# Fitting a nanobody to an M4 peptidase domain

How can a protein grip a surface that mixes acidic groups, amides and small hydrophobic patches? It must cover the nonpolar atoms while replacing the hydrogen bonds that polar groups make with water. Here a nanobody faces that problem on a largely helical site of the peptidase M4 C-terminal domain-containing protein from Paramoeba aestuarina. All structures are computer models, and their effects on binding are predicted rather than measured.

Target sequence: MRGTADNGGVHENSGIANLAYVLTVQGGVQPQLKSDEYVIPVGVTMSQQIYYLGFTHYLGHTSDFVDARVATVQAANTLYPDNYQVVDSTGNAWTAVGVVENN

Starting nanobody: QVQLQESGGGLVQAGGSLRLSCAASGSIGSRYQMTWYRQAPGKQREWVATMRSDGGKNYASSVEGRFTLSRDNAKNTVYLQMNSLKPEDTAVYYCNLVEVRGNYWGQGTQVTVSS

Computed backbone of the complex, before any changes:
């Protein structure tokens, strides 16, 4: 994974969502130039459920990365309502990869 | 800062109707989802319905066909029309708004459906 993450150029849009997922799973550092956000890990089990539900239930036909962020945070709210850190980390992973509000 | 205010809850007999409102105030982007959840005493909070940013709507199977979402974009308000209410719909109903800058919750409005 690490050795191929930078090879891709071709998959940069899917790469952004994959990086947000990886940061949600394992936490950790953001790229130096994109965000000061440190992500507290959620773990693979919860992250997998969050991304599956978000992409299958809360993501509409006109999908960009802002929509994907909103959908996955919504999924975390639905699945883990009493775990505020899981919800916060889900959103913070998107911030860490540069998916923030556009005009 | 976004603040959510639910209204429209109350006591109603089974078979009756209520309309809940969730009004959002503050600076909101154009890309947000508004969702209704509910929680009965002693139970986990459960998802009821979502108005997606593109205007699409999703409903839990337990309410589909009875509950209807609508939105007034000029007022940043989402409505939940609840028809054919049953005692099992009794709960505190919470409004949630998710956007890029935040995840916001209302304080809830009580819905009680008596037999």
């Amino acid at each position: 994974m690490r050795g191929t993450a930078d090879n891709g150029g071709v998959h940069e849009n899917s790469g952004i969502a994959n990086l947000a997922y990886v940061l949600t799973v394992q936490g950790g550092v953001q790229p130096q130039l994109k965000s000061d956000e440190y992500v507290i890990p959620v773990g693979v089990t919860m992250s997998q459920q969050i991304y599956y539900l978000g992409f299958t239930h809360y993501l509409g036909h006109t999908s960009d990365f802002v929509d994907a962020r909103v959908a996955t945070v919504q999924a975390a709210n639905t699945l883990y309502p009493d775990n505020y850190q899981v919800v916060d980390s889900t959103g913070n992973a998107w911030t860490a990869v540069g998916v923030v509000e556009n005009n | 800062q976004v603040q959510l205010q639910e209204s429209g809850g109350g006591l109603v007999q089974a078979g009756g109707s209520l309309r809940l409102s969730c009004a959002a105030s503050g600076s909101i982007g154009s890309r947000y989802q508004m969702t209704w959840y509910r929680q009965a005493p002693g139970k986990q909070r459960e998802w009821v319905a979502t108005m997606r940013s593109d205007g699409g709507k999703n409903y839990a199977s337990s309410v589909e066909g009875r509950f209807t979402l609508s939105r007034d974009n000029a007022k940043n308000t989402v409505y939940l029309q609840m028809n054919s209410l049953k005692p099992e719909d009794t709960a505190v109903y919470y409004c949630n708004l998710v956007e890029v800058r935040g995840n916001y919750w209302g304080q809830g409005t009580q819905v009680t459906v008596s037999s």

Numbering is sequential along each chain, with no antibody scheme. Every edit is made to the nanobody, and each design is built on and compared with the incumbent, the best design so far.

## CDR2 and the helical face

Problem: Thr50 packs against target Tyr58, and the binder's Asn58 grazes target His57. What does T50Y+N58W do?

Solution: The design ranks far lower and is dropped. No reliable binding arrangement emerges. The large rings may crowd the interface, though neither can be blamed individually.

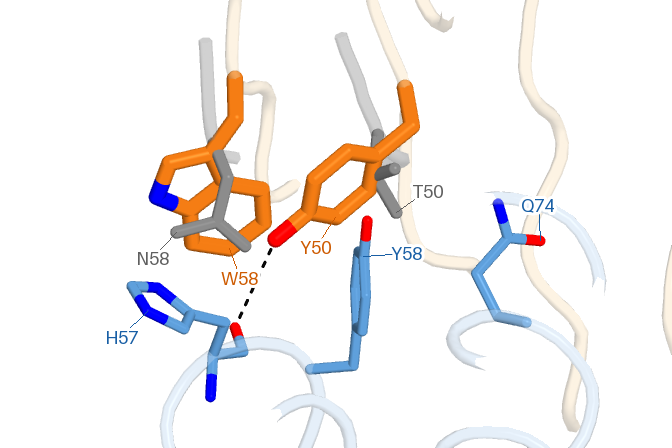
T50Y+N58W near target His57, Tyr58 and Gln74, with old side chains in gray, new ones in orange and target residues in blue. Throughout, dashed lines are the polar contacts of just the one model drawn; the discussion ignores those that don't recur across predictions.

Problem: Thr35 in CDR1 hydrogen-bonds to and packs on target Gln74, while Val98 in CDR3 covers target Val70 and Val73. How does T35N+V98Y fare?

Solution: Predicted affinity decreases sharply, so the incumbent stays. The placement is too uncertain to read contacts. Tyrosine may be too bulky here, but the asparagine could also be responsible.

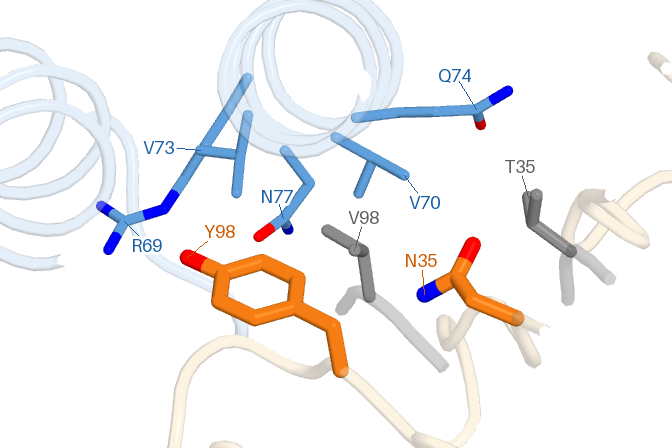
T35N+V98Y beside target Val70, Val73 and Gln74.

Problem: Gln33 in CDR1 hydrogen-bonds to the backbone of target Tyr58 and rests on target Val70. What follows from Q33L?

Solution: The ranking hardly moves, and the edit is not kept. Leucine packs on target Tyr58, Val70 and Gln74 but gives up the hydrogen bond, and the binder's Ser53 loses its bond to target Asp67. Added packing seems to offset the polar losses.

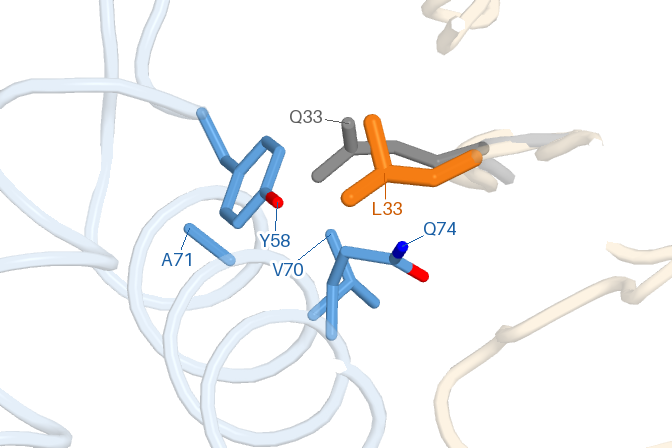
Q33L among target Tyr58, Val70, Ala71 and Gln74.

## CDR1, CDR2 and the aspartate patch

Problem: In CDR1, Ser30 has no steady contact, while Arg31 forms salt bridges with target Asp64 and Asp67 and packs on target Val66. What is the effect of S30G+R31K?

Solution: The pair is predicted to boost binding and gives a new incumbent. Lysine keeps those contacts and adds packing on target Asp67, while glycine brushes target Asn102. The binder's Gln33 loses its backbone bond, but its Glu99 no longer sits close to the like-charged target Glu101. The loop may settle better, although neither edit can claim the gain alone.

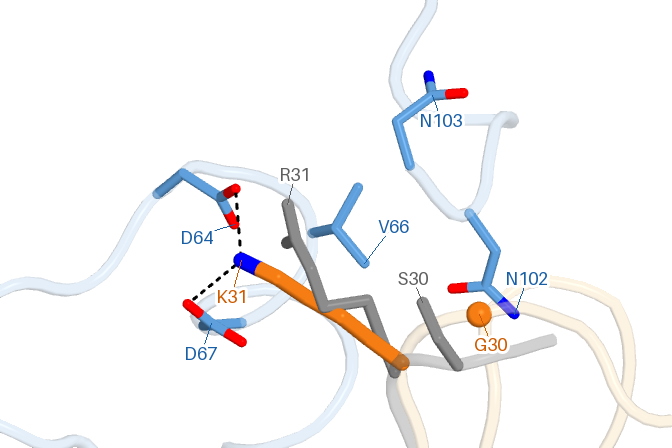
S30G+R31K near target Asp64, Val66, Asp67 and Asn102.

Problem: In CDR2, Arg52 lies against target Tyr58 and Leu59, and Ser53 hydrogen-bonds to target Asp67. Where does R52Y+S53N rank?

Solution: It ranks far lower and is discarded. With no dependable model of the complex, contacts cannot show which edit does the damage.

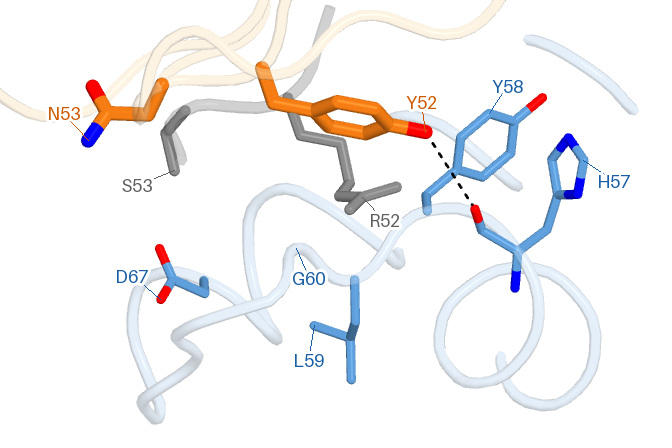
R52Y+S53N with target Tyr58, Leu59 and Asp67.

Problem: Lys31 pairs with target Asp64 and Asp67. The binder's Asn103 in CDR3 packs on target Val73 and hydrogen-bonds to target Asn77. What happens with K31S+N103S?

Solution: The modelled interaction gets much weaker, and the incumbent stands. No trustworthy arrangement is found. Serine cannot form salt bridges and has less reach than asparagine, so either edit could remove an anchor.

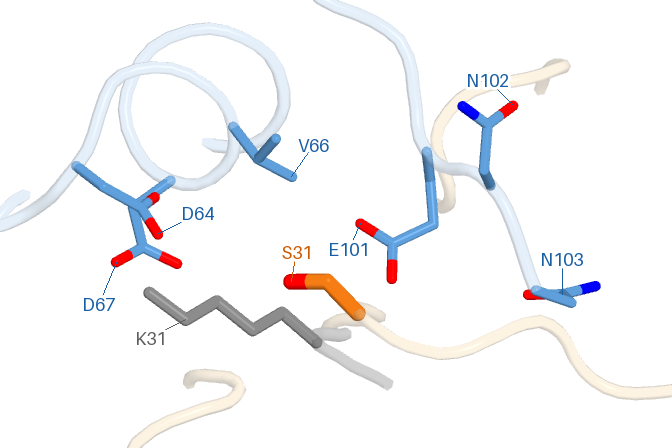
K31S beside target Asp64, Val66 and Asp67.

Problem: Thr35 hydrogen-bonds to target Gln74, and Arg52 packs on target Tyr58 and Leu59. How does T35D+R52I compare?

Solution: Predicted affinity decreases steeply, and both edits are dropped. The nanobody again has no convincing placement. Adding a negative charge while removing a positive one may suit this acidic target poorly.

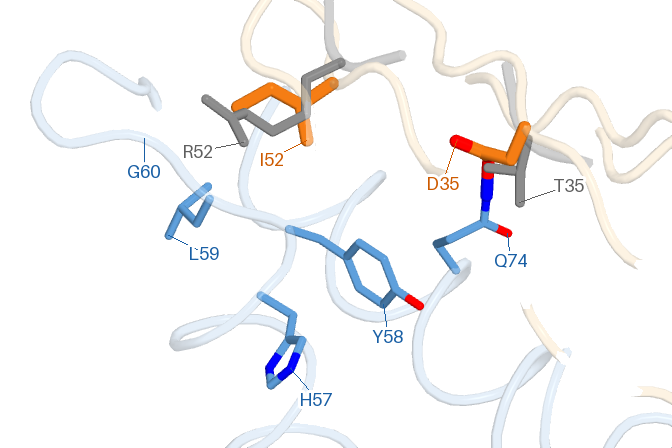
T35D+R52I near target Tyr58, Leu59 and Gln74.

## The central helix and its flanking loops

Problem: Gln33 now touches only target Val70. What does Q33H do?

Solution: This design ranks higher and becomes the incumbent. Histidine packs on target Tyr58, Val70 and Ala71 and hydrogen-bonds to target Gln74. Its polar ring probably suits this mixed patch by supplying both packing and a hydrogen bond, which leucine cannot do.

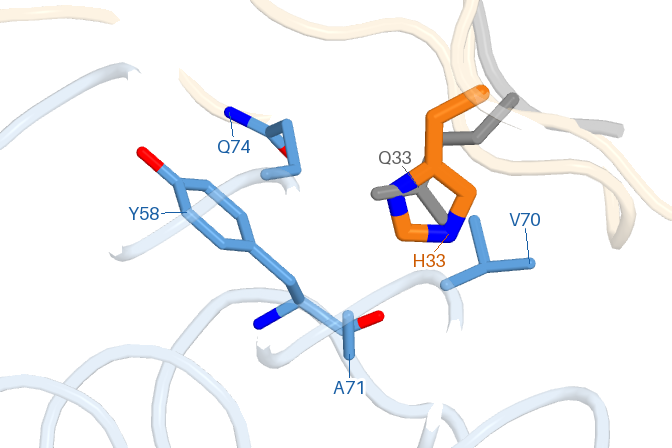
Q33H among target Tyr58, Val70, Ala71 and Gln74.

Problem: The binder's Val100 in CDR3 packs on target Arg69 and Val100, and its backbone hydrogen-bonds to that arginine. What comes of V100A?

Solution: Predicted affinity is essentially unchanged, so valine stays. Alanine keeps the backbone bond and packs on target Glu101. The binder's Arg101 loses its salt bridge to that glutamate, and its Arg52 leaves target Leu59. The backbone bond may matter more than side-chain size.

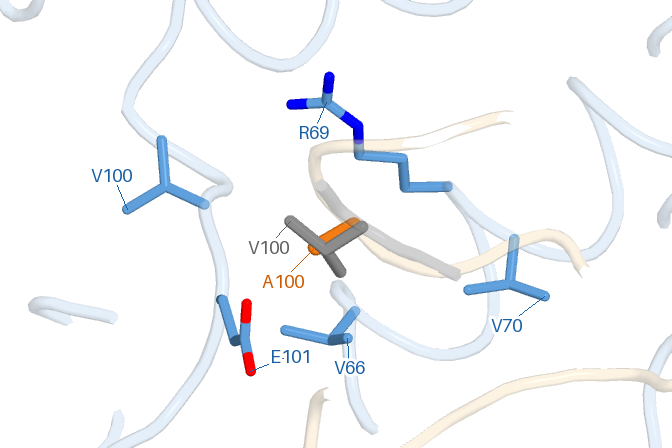
V100A beside target Arg69, Val100 and Glu101.

Problem: Arg52 still rests on target Tyr58 and Leu59. How does R52Y fare alone?

Solution: It is predicted to diminish binding greatly and is rejected. Tyrosine packs on target Tyr58 and hydrogen-bonds to the backbone of target His57, but the Leu59 contact goes, as does the salt bridge from the binder's Arg101. V100A loses the same contacts harmlessly, so they explain little. Arginine's charge or flexibility may matter, which would fit all the designs that replace it.

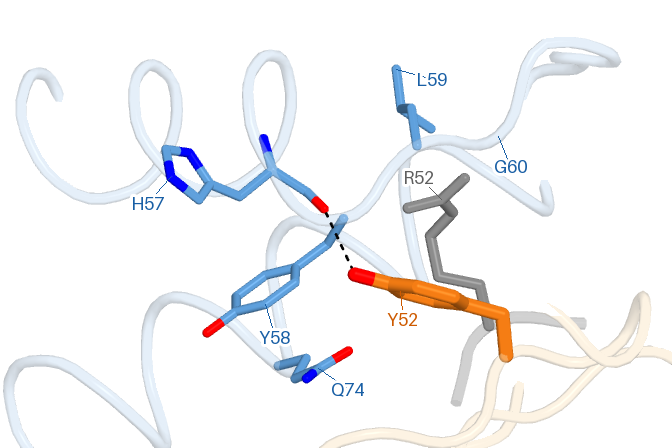
R52Y near target His57, Tyr58 and Leu59.

## The loop around target Glu101

Problem: In CDR3, Glu99 is once more close to target Glu101, and the binder's Val100 contacts target Arg69 and Val100. What is the result of E99D+V100A?

Solution: The modelled interaction gets stronger, making this the incumbent. Asp99 only skims target Val70, and Ala100 behaves as before, with the same losses nearby. The binder's Gly30 gains a backbone hydrogen bond to target Glu101, and its Lys31 packs on target Asp64. Since V100A alone is neutral, E99D appears decisive, at least alongside alanine. The shorter acid probably eases repulsion from target Glu101.

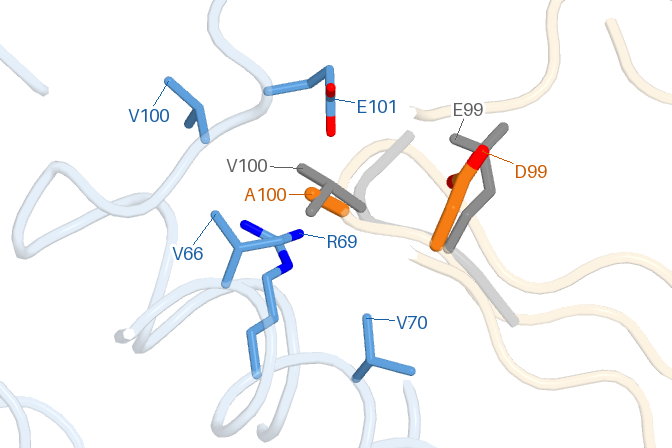
E99D+V100A near target Arg69, Val70 and Glu101.

Problem: Gly30 hydrogen-bonds to target Glu101 through its backbone. What does G30S, a return to the starting residue, do?

Solution: Predicted affinity increases, and the edit is carried forward. Serine keeps the backbone bond and adds one from its hydroxyl to the same glutamate, although Lys31 stops packing on target Asp64. Ser30 has no steady partner in the starting design, so its value probably depends on the intervening edits.

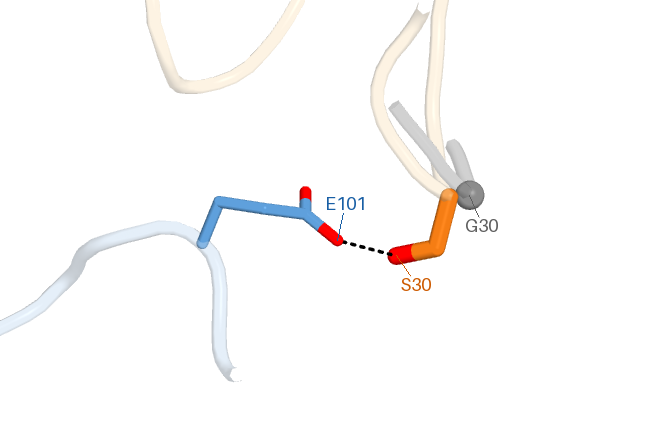
G30S beside target Glu101.

## Around target Tyr58 and Gln74

Problem: Thr50 now hydrogen-bonds to and packs on target Gln74. How does T50N compare?

Solution: The two rank about level, and threonine is retained. Asparagine trades target Gln74 for packing on target Tyr58. The binder's His33 gains a bond to that tyrosine's backbone, while its Arg52 loses contact with the tyrosine. These exchanges seem to cancel.

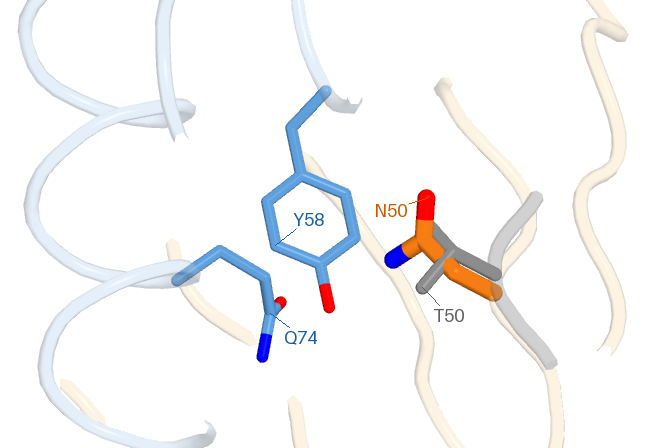
T50N with target Tyr58 and Gln74.

Problem: Thr50 contacts target Gln74, and Ala100 bonds to target Arg69 through its backbone while packing on target Val100 and Glu101. What follows from T50M+A100V?

Solution: The design ranks lower and is set aside. Methionine packs on target Tyr58, which Arg52 leaves, and cannot replace threonine's hydrogen bond. Yet valine adds packing on target Val66 and Arg69, and the binder's Tyr37 and Asn96 gain bonds to target Gln74. The contacts do not clearly explain the decline.

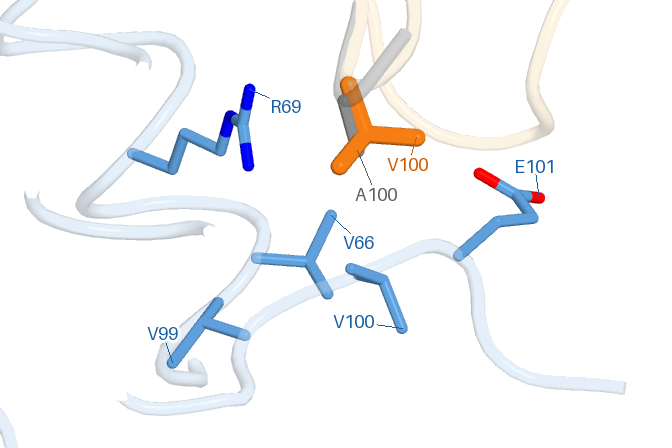
A100V near target Val66, Arg69, Val100 and Glu101.

Problem: His33 packs on target Tyr58, Val70 and Ala71 and hydrogen-bonds to target Gln74. What is the effect of H33N?

Solution: The modelled interaction stays about as strong, and histidine remains. Asparagine keeps only the Val70 packing and the Gln74 bond. The binder's Thr50 and Asn58 lose hydrogen bonds, while its Tyr37 and Trp47 gain them. Both histidine and asparagine reach target Gln74, which may matter more than having a ring.

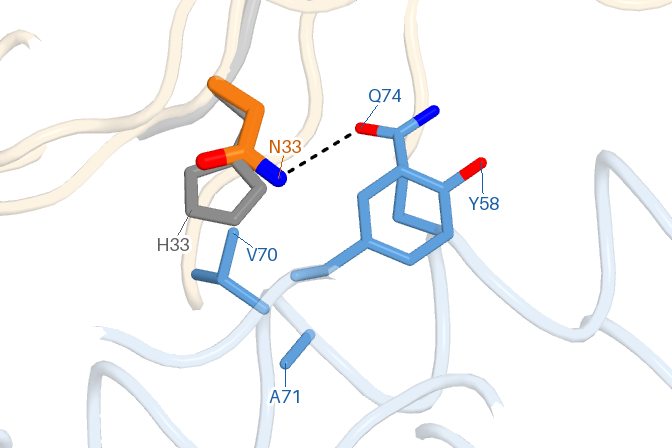
H33N among target Tyr58, Val70, Ala71 and Gln74.

Problem: Thr35 hydrogen-bonds to target Gln74. What does T35I do?

Solution: Predicted binding holds steady, so the incumbent is unchanged. Isoleucine packs on target Gln74 instead, and Arg52 loses its contact with target Tyr58. The hydroxyl seems dispensable when a similarly branched side chain takes its place.

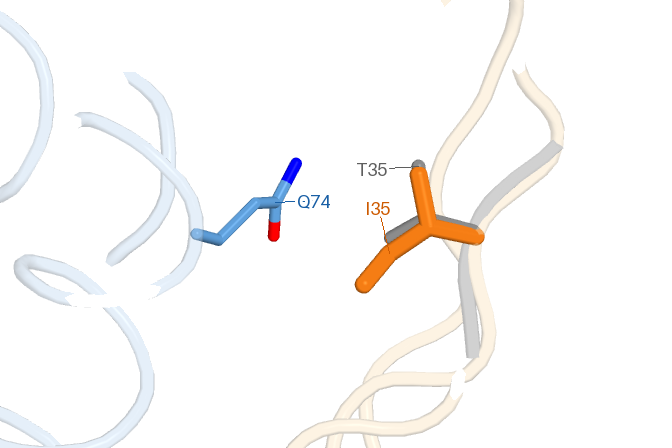
T35I beside target Gln74.

## The whole interface

The best design overall carries R31K+Q33H+E99D+V100A, with Ser30 restored. It ranks far higher than the start, and its interface is modelled with confidence.

Final nanobody: QVQLQESGGGLVQAGGSLRLSCAASGSIGSKYHMTWYRQAPGKQREWVATMRSDGGKNYASSVEGRFTLSRDNAKNTVYLQMNSLKPEDTAVYYCNLVDARGNYWGQGTQVTVSS

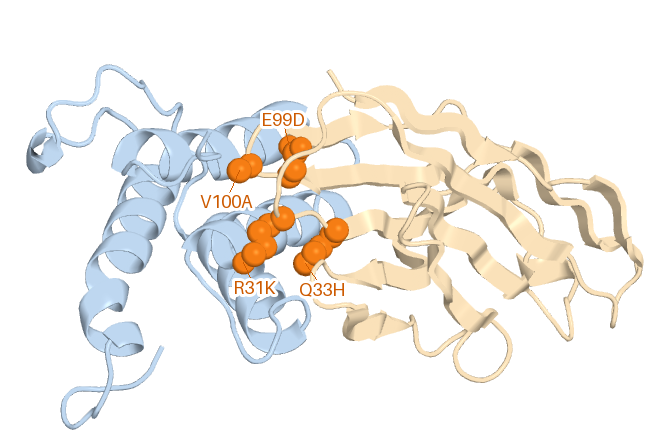
The final complex, with the target in pale blue, the binder in pale orange and side chains that differ from the start as orange spheres.

The predictions favor a binder that meets the target's acids with complementary groups: lysine at 31 for target Asp64 and Asp67, and serine at 30 with a short aspartate at 99 near target Glu101. Along the helix, they favor histidine or asparagine at 33 bonding to target Gln74, threonine or isoleucine at 35, and threonine or asparagine at 50. Alanine at 100 suffices to keep the backbone bond to target Arg69, and arginine is preferred at 52.

The binder's Val98 covers target Val70 and Val73, its framework Tyr37, Trp47 and Trp105 pack around target Tyr58, Asn77 and Thr78, and its Asn96 and Asn103 bond to target Asn77, though none is tested alone.

The clearest thing to avoid is tyrosine at 52. On the weaker evidence of paired edits, the predictions also discourage large rings at binder positions 50, 58 and 98, methionine at 50 with valine at 100, asparagine or aspartate at 35, and shrinking positions 31 and 103 to serine.